# Designing a minibinder for a flavodoxin-like domain

The target is a flavodoxin-like domain-containing protein from Methanobacterium.

Target sequence: MKSIVLYYSRTGKTAATAKVIADKLSSEIIEVKDIKGRKGFIGYIKAALDARGMKTTPIEPNTINIADYDTICLGTPVWAGKPAPAINTIIKNMEIRGKDIILFITLGGNNYKDALNSMSKEVEAEGGNVIKTIAVIKSGNKTEADIANEINKIDLNI

Starting binder: MDKEERLKKMYKFFEKAREDEDFEDFSSEEKIEESGLDPDDPAAQFAYALAKVANVEDTEERKEVIEEIVDNASDSFLEFADEIIEDAED

The two are predicted to dock like this:
Amino acid sequence: MKSIVLYYSRTGKTAATAKVIADKLSSEIIEVKDIKGRKGFIGYIKAALDARGMKTTPIEPNTINIADYDTICLGTPVWAGKPAPAINTIIKNMEIRGKDIILFITLGGNNYKDALNSMSKEVEAEGGNVIKTIAVIKSGNKTEADIANEINKIDLNI
Amino acid sequence: MDKEERLKKMYKFFEKAREDEDFEDFSSEEKIEESGLDPDDPAAQFAYALAKVANVEDTEERKEVIEEIVDNASDSFLEFADEIIEDAED
């Protein structure tokens, strides 16, 4: 089974989670960047409003060939119950039909269920098969070591 | 979350937004239209609240406006505000 990790990260918490997952799966890992940048505090607010509106955004890299991977791990921060716009672009544009999907999210609070349910519905509407979901909650209180310890307890054998 | 804690967090969040160098490019009405949000959506209401508070020049008056907003807010607005503020670390 061959896997790839694709993630967007604004502050580093999602990136830390992605790295541990990729190491556990011996997976290739690619950071997807939002071309709008979304820098600063106003950038966050604008990105969160776009996320609430289910907007996509231009991304880099804008093309990723996933044909040879059986499992796609998609990672994003969650802002008020919604994934970042960059991940909406991946779900809509990356031809995920027929792929097994692992979703992982990071969030400052603990209300992860609505976000994962919404993301799963979007993935399944595009023909992906969600096989596992992972949430790192209260991420502002967690170091990279804390995240690694938490993720290492999860059975990722697929 | 109790009211005093919420007010303190909301004031800090709005002040950070107001102090950001890009704030002048922000328009809550224009941003709501660009985002495609329903004006009755808590996110749209939050954007309006941010713009309203930021346009009040007196610091103590801004705190009073925030308290009035919280006192009259729906539960859905308060839940959205609490979450967006808490998730700013991600």
């Amino acid at each position: 089974m061959k896997s790839i990790v694709l993630y967007y990260s604004r502050t580093g918490k999602t990136a830390a989670t992605a790295k541990v997952i990729a190491d556990k799966l011996s997976s290739e890992i690619i950071e997807v960047k939002d071309i709008k940048g979304r820098k600063g505090f106003i950038g966050y607010i604008k990105a969160a409003l776009d996320a609430r509106g289910m907007k996509t955004t231009p991304i880099e890299p804008n093309t990723i060939n996933i044909a040879d991977y059986d499992t796609i791990c998609l990672g994003t921060p969650v802002w008020a119950g919604k994934p970042a716009p960059a991940i909406n672009t991946i779900i809509k544009n990356m031809e995920i039909r027929g792929k097994d999907i692992i979703l992982f999210i990071t969030l400052g609070g603990n209300n992860y269920k609505d976000a994962l349910n919404s993301m799963s519905k979007e993935v399944e509407a595009e023909g992906g098969n969600v096989i596992k979901t992972i949430a790192v909650i209260k991420s502002g209180n967690k170091t990279e070591a804390d995240i690694a310890n938490e993720i290492n307890k999860i059975d990722l054998n697929i | 979350m109790d009211k005093e804690e919420r007010l303190k967090k909301m004031y800090k969040f709005f002040e950070k937004a107001r102090e950001d160098e890009d704030f002048e490019d922000f328009s809550s009405e224009e941003k709501i239209e660009e985002s495609g949000l329903d004006p009755d959506d808590p996110a749209a209401q939050f954007a309006y609240a941010l713009a309203k508070v930021a346009n009040v020049e007196d610091t103590e008056e801004r705190k009073e406006v925030i308290e009035e907003i919280v006192d009259n807010a729906s539960d859905s607005f308060l839940e959205f505000a609490d979450e967006i503020i808490e998730d700013a670390e991600d």

All structures and outcomes here come from computation, and no affinity has been measured.

## The binder's C-terminal end

Problem: The binder's E89 hydrogen-bonds through its backbone to the target's T11 and rests against G140. What does E to D at position 89 do?

Solution: Predicted binding is improved, and this mutant becomes the running best. D89 keeps the T11 bond but leaves G140, while the binder's D41 and A47 gain packing against the target's R52 and L49. A shorter acid may fit better, though the local contacts do not show why.

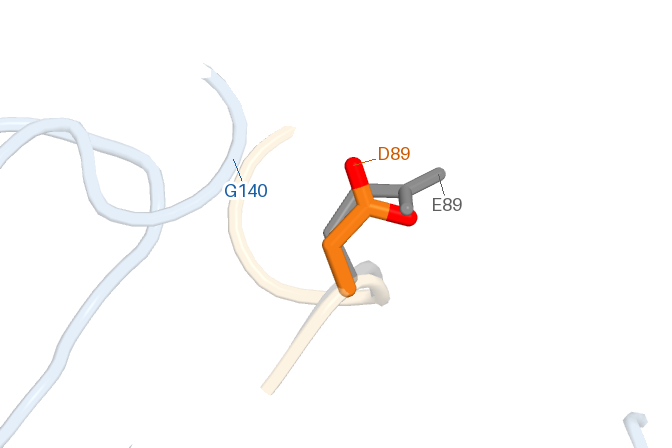
E to D at binder position 89 near the target's G140, with the old side chain gray, the new one orange and target residues blue. The close-ups each come from a single predicted structure, whose polar contacts are dashed; the text follows the consensus of the predictions, so the two can differ.

Problem: The binder's D89 touches the target only through that backbone bond to T11. How does D to S at position 89 fare?

Solution: It is a poorer predicted binder, so D89 stays. Serine makes the same bond, and the contacts leave the difference unexplained. Since aspartate beats both glutamate and serine, short length and negative charge may matter together.

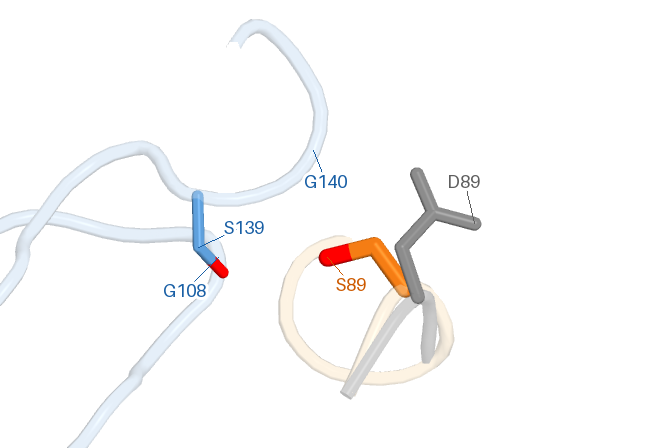
D to S at binder position 89, with the target's G108, S139 and G140.

Problem: In the binder's last helix, A88 lies against the target's Y44, and its backbone hydrogen-bonds to R10 and Y44. What follows from A to Y at position 88?

Solution: The substitution is predicted to boost binding and joins D89 in the running best. Y88 keeps alanine's contacts and also reaches the target's F41, as does the binder's L50. The ring probably covers aromatic surface that a methyl group cannot reach.

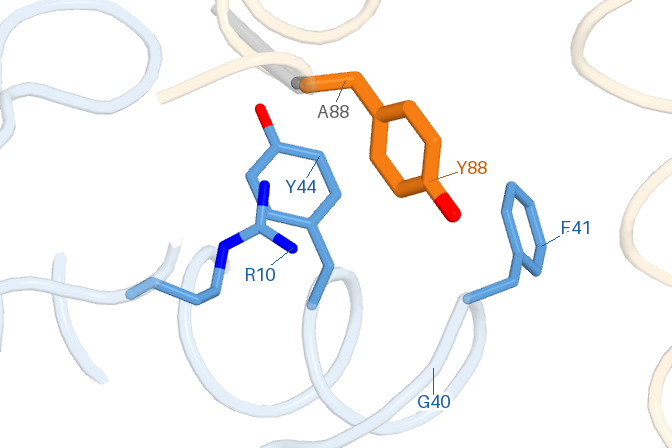
A to Y at binder position 88, with the target's R10, G40, F41 and Y44.

## Along the target's F41 to R52 stretch

Problem: The binder's L50, in its fourth helix, sits against the target's F41 and I45. What happens with L to R at position 50?

Solution: Predicted binding is sharply reduced, and leucine stays. R50 touches F41 but not I45, and the binder settles differently, its F13 leaving the target's Y44 and I45. A charged group is probably costly to bury among these hydrophobic side chains.

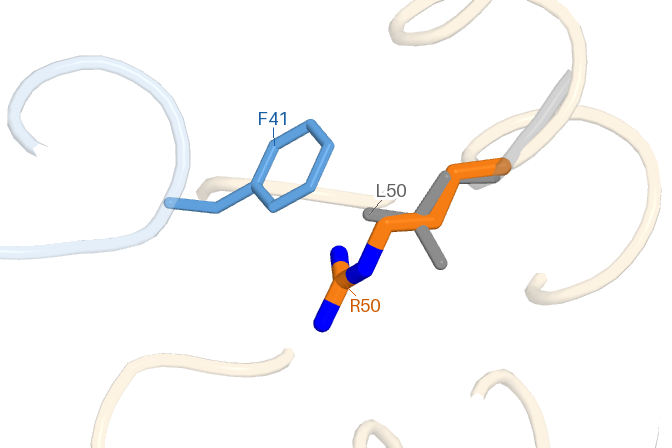
L to R at binder position 50 beside the target's F41, with the earlier binder overlaid on the new pose.

Problem: From a binder loop, L37 contacts the target's L49 and R52. What is the effect of L to A at position 37?

Solution: The result is a large predicted loss, so L37 is kept. Alanine makes no consistent contact, and the binder's K31 comes away from the target's K46 and L49. Leucine's reach seems necessary to hold this loop against the target.

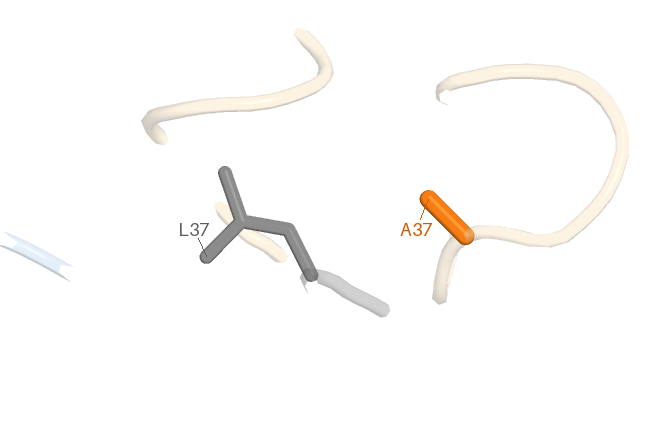
L to A at binder position 37, with the earlier binder overlaid on the new pose.

Problem: The binder's loop residue D41 lies against the target's R52 and forms a salt bridge with it. How does D to E at position 41 compare?

Solution: By the model, this mutant is far less likely to bind, and D41 remains. Glutamate keeps the salt bridge but loses the packing, while the binder's K31 parts from the target's L49 and D50. The extra methylene may force a different spacing, suggesting that charge alone is not enough.

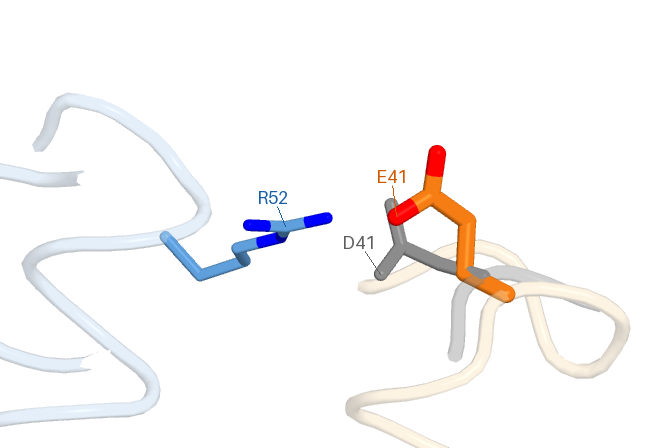
D to E at binder position 41, with the target's R52.

Problem: K16, in the binder's first helix, leans on the target's F41. What does K to Y at position 16 bring?

Solution: It is predicted to diminish binding, so lysine stays. Y16 still touches F41, but the binder's D22 loses the target's I42, and its E83 no longer packs against N111. The ring gains no new partner and may be harder to accommodate than a flexible lysine.

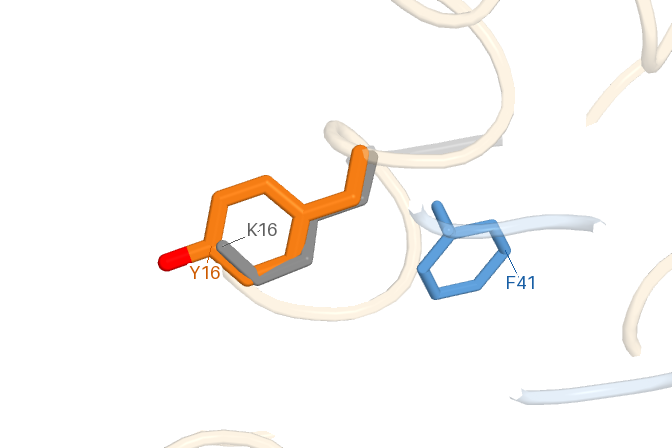
K to Y at binder position 16, with the target's F41.

Problem: F23, in the binder's second helix, contacts the target's I42. What comes of F to K at position 23?

Solution: The mutant is a much poorer predicted binder and is set aside. K23 has no lasting contact with the target, and the binder's D20 loses its hydrogen bond to the target's F41 backbone. Phenylalanine likely gives I42 a nonpolar partner and supports the neighbouring loop.

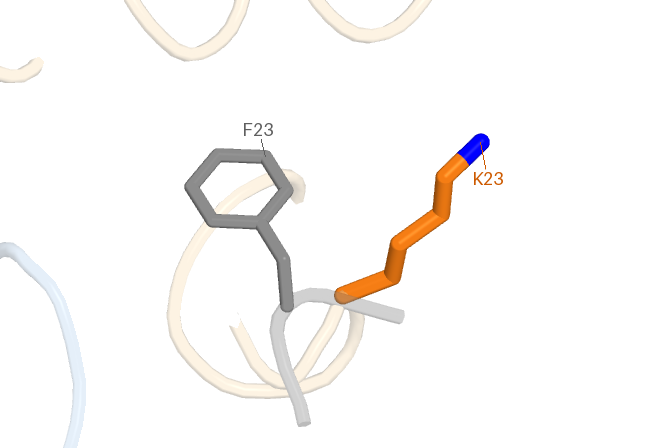
F to K at binder position 23, with the earlier binder overlaid on the new pose.

## The binder's last helix and the R52 contact

Problem: In the binder's last helix, D87 rests on the target's W79 and hydrogen-bonds to the backbone of A80, G108 and G109. What does D to G at position 87 do?

Solution: Predicted binding falls steeply, so D87 is retained. Glycine makes only a backbone bond to the target's Y44, and the binder shifts, pulling its F13 off Y44 and I45. A carboxylate is well suited to backbone NH groups, and removing it probably releases an anchor.

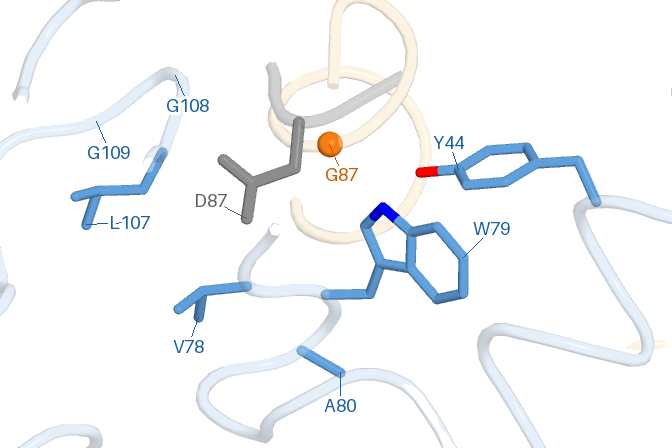
D to G at binder position 87, with the target's Y44, V78 to A80 and L107 to G109.

Problem: The binder's D41 pairs with the target's R52 through both charge and packing. What about D to S at position 41?

Solution: This is a large predicted loss, leaving the running best as it is. Serine has no stable contact, and the binder moves, its F13 and K16 losing contacts around the target's F41, Y44 and I45. Taken with the glutamate mutant, this suggests R52 needs a negative charge at aspartate's length.

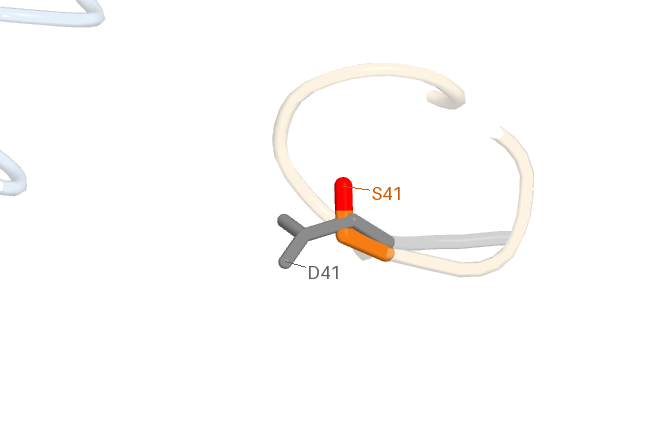
D to S at binder position 41, with the earlier binder overlaid on the new pose.

Problem: The binder's Y88 covers the target's F41 and Y44, with backbone bonds to R10 and Y44. How does Y to V at position 88 fare?

Solution: The substitution is predicted to diminish binding greatly, and tyrosine stays. V88 keeps none of those contacts, and the binder's A17 and D20 stop packing against F41. Small size cannot be the whole reason, because alanine held the backbone bonds. Valine's branching next to the backbone may distort the helix end.

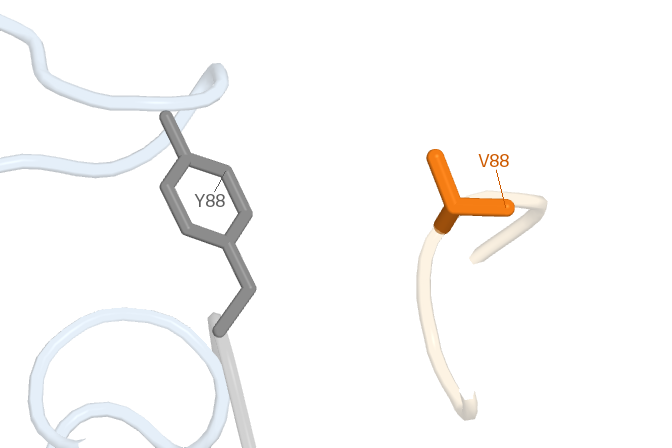
Y to V at binder position 88, with the earlier binder overlaid on the new pose.

## Around the target's K46, L49 and D50

Problem: S35, in the binder's third helix, touches the target's L49 and hydrogen-bonds to both the side chain and backbone of D50. What follows from S to T at position 35?

Solution: Predicted binding is reduced, so serine is kept. T35 still touches L49 and gains a backbone bond to the target's K55, but the D50 bonds disappear. The added methyl may keep the hydroxyl from pointing toward D50.

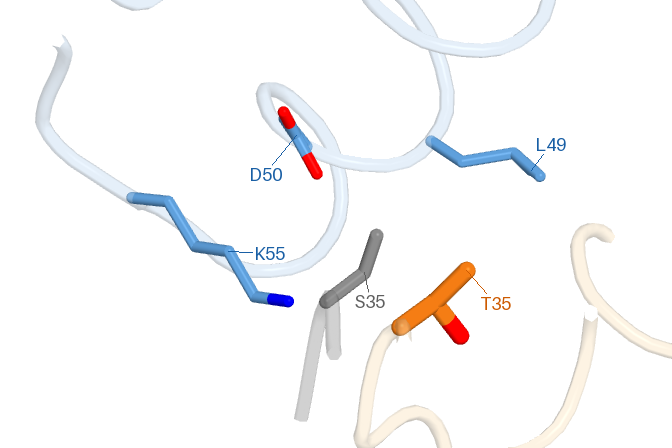
S to T at binder position 35, with the target's L49, D50 and K55.

Problem: The binder's loop residue F26 lies against the target's I42 and K46. What happens with F to I at position 26?

Solution: The model makes this mutant less likely to bind, and F26 stays. I26 keeps I42 and trades K46 for I45. The binder's D25 gains a salt bridge with K46, while its K31 loses K46 and L49. A flat ring may suit the lysine's long side chain better than isoleucine does.

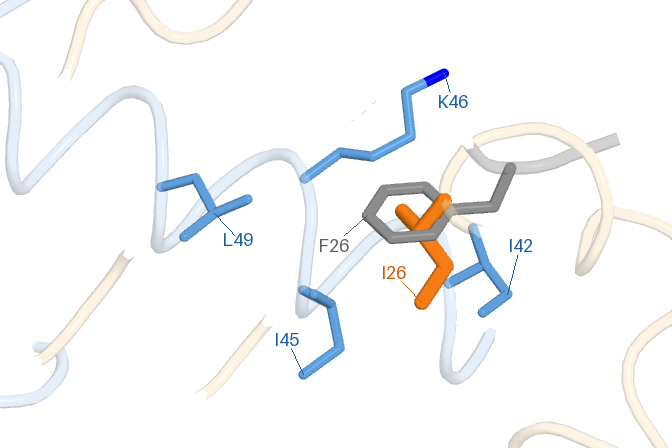
F to I at binder position 26, with the target's I42, I45, K46 and L49.

Problem: A47, in the binder's fourth helix, contacts the target's L49. What is the effect of A to F at position 47?

Solution: It is a far poorer predicted binder, so alanine remains. F47 touches both I45 and L49 on the target, but the binder's D22 leaves I42 and its S35 loses the bond to D50's backbone. The ring may wedge the surfaces apart, so added contact at one position can cost contact elsewhere.

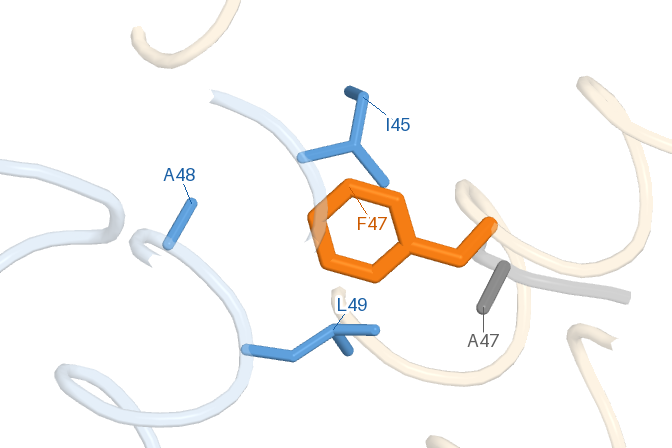
A to F at binder position 47, with the target's I45, A48 and L49.

## The target's V78 and T106 loops and its D50 edge

Problem: The binder's terminal D90 lies against the target's K13, T106 and L107. It hydrogen-bonds to T106, S139 and the L107 backbone, and through its own backbone to T11. What does D to Y at position 90 do?

Solution: Predicted binding is greatly reduced, and D90 is kept. Tyrosine preserves the packing and adds the target's G108, but all these hydrogen bonds vanish. This polar pocket appears to favor a compact acid over a bulky ring.

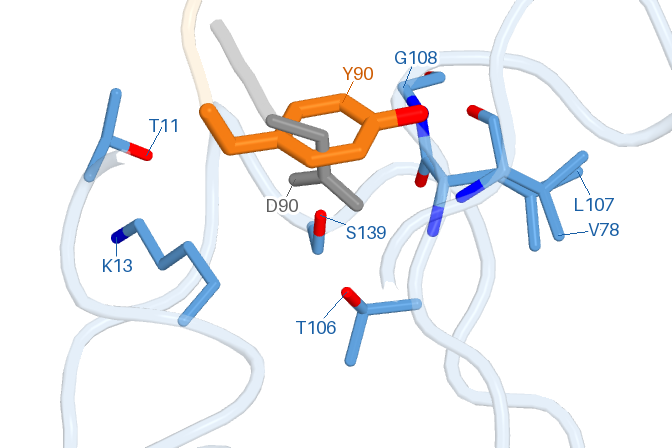
D to Y at binder position 90, with the target's T11, K13, V78, T106 to G108 and S139.

Problem: K31, in the binder's third helix, touches the target's K46 and L49 and forms a salt bridge with D50, while lying near the positive K36 and R38. How does K to T at position 31 compare?

Solution: Predicted binding is essentially unchanged, and the running best keeps lysine. T31 still touches K46 and L49, but has neither the salt bridge nor the nearby like charges. The lost attraction and the relieved repulsion may roughly cancel.

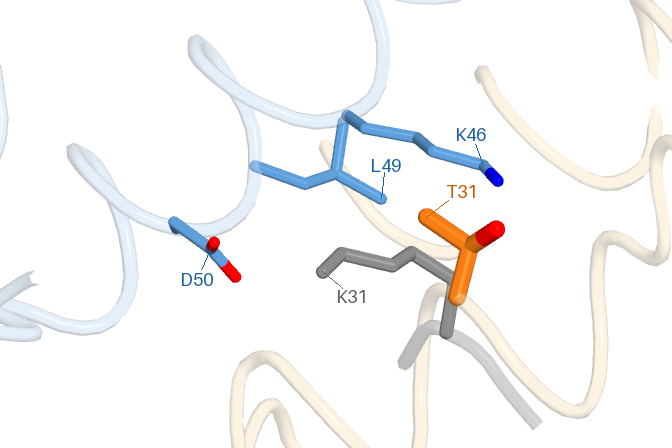
K to T at binder position 31, with the target's K46, L49 and D50.

Problem: The binder's D87 touches the target's W79 and bonds to the backbone of A80, G108 and G109. What comes of D to S at position 87?

Solution: The outcome is a large predicted loss, and aspartate stays. S87 bonds to the target's V78 backbone instead, and the binder's E83 stops packing against A80 and N111. As with glycine, the likely cause is the missing carboxylate, which a hydroxyl does not replace.

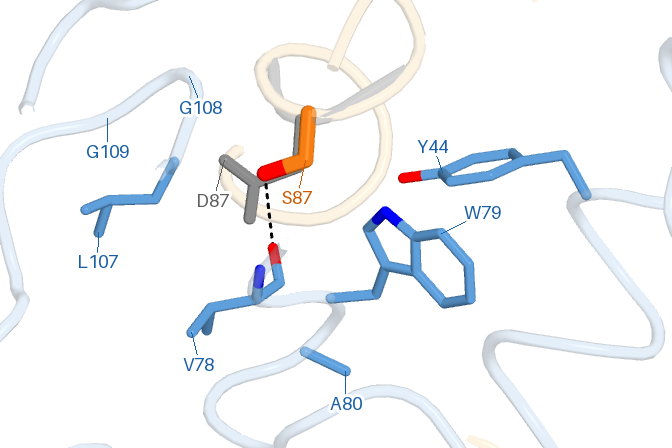
D to S at binder position 87, with the target's Y44, V78 to A80 and L107 to G109.

## The whole interface

The best design overall carries two substitutions, E to D at position 89 and A to Y at position 88. It is a far better predicted binder than the starting design, and its interface is modelled with confidence.

Final binder: MDKEERLKKMYKFFEKAREDEDFEDFSSEEKIEESGLDPDDPAAQFAYALAKVANVEDTEERKEVIEEIVDNASDSFLEFADEIIEDYDD

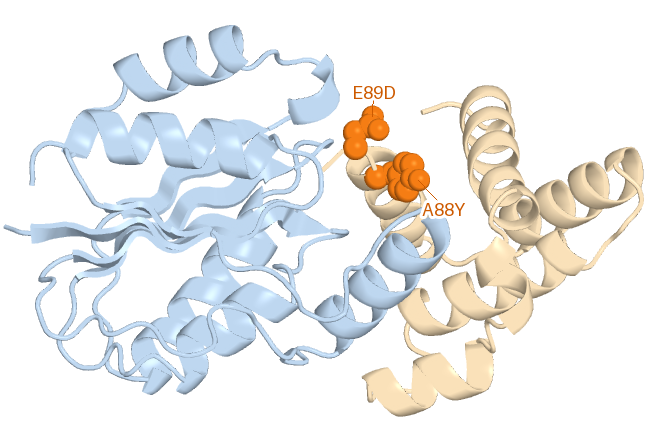
The final complex, with the target pale blue, the binder pale orange and the side chains that differ from the start as orange spheres.

The predictions favor short acids at the binder's C-terminal end: D87 against the target's A80, G108 and G109 backbone, D90 beside its K13, T106 and S139, and, for less clear reasons, D89. This recalls the way flavodoxin folds typically cradle a flavin's phosphate. They also favor the binder's D41 opposite the target's R52, and its small S35 opposite D50.

Over the target's F41, I42, Y44, I45 and L49, the predictions favor well-fitted hydrophobic side chains on the binder: aromatics at 23, 26 and 88, leucines at 37 and 50, and a small alanine at 47. The binder's F13, F80 and I84 also line the interface but are untested. Binder position 16 prefers lysine to tyrosine, while 31 accepts lysine or threonine.

The changes to avoid, by the model, are positive charge at binder positions 23 and 50, added bulk at 35 and 47, trimming 37, valine at 88, and removing or lengthening the interface aspartates where that was tried.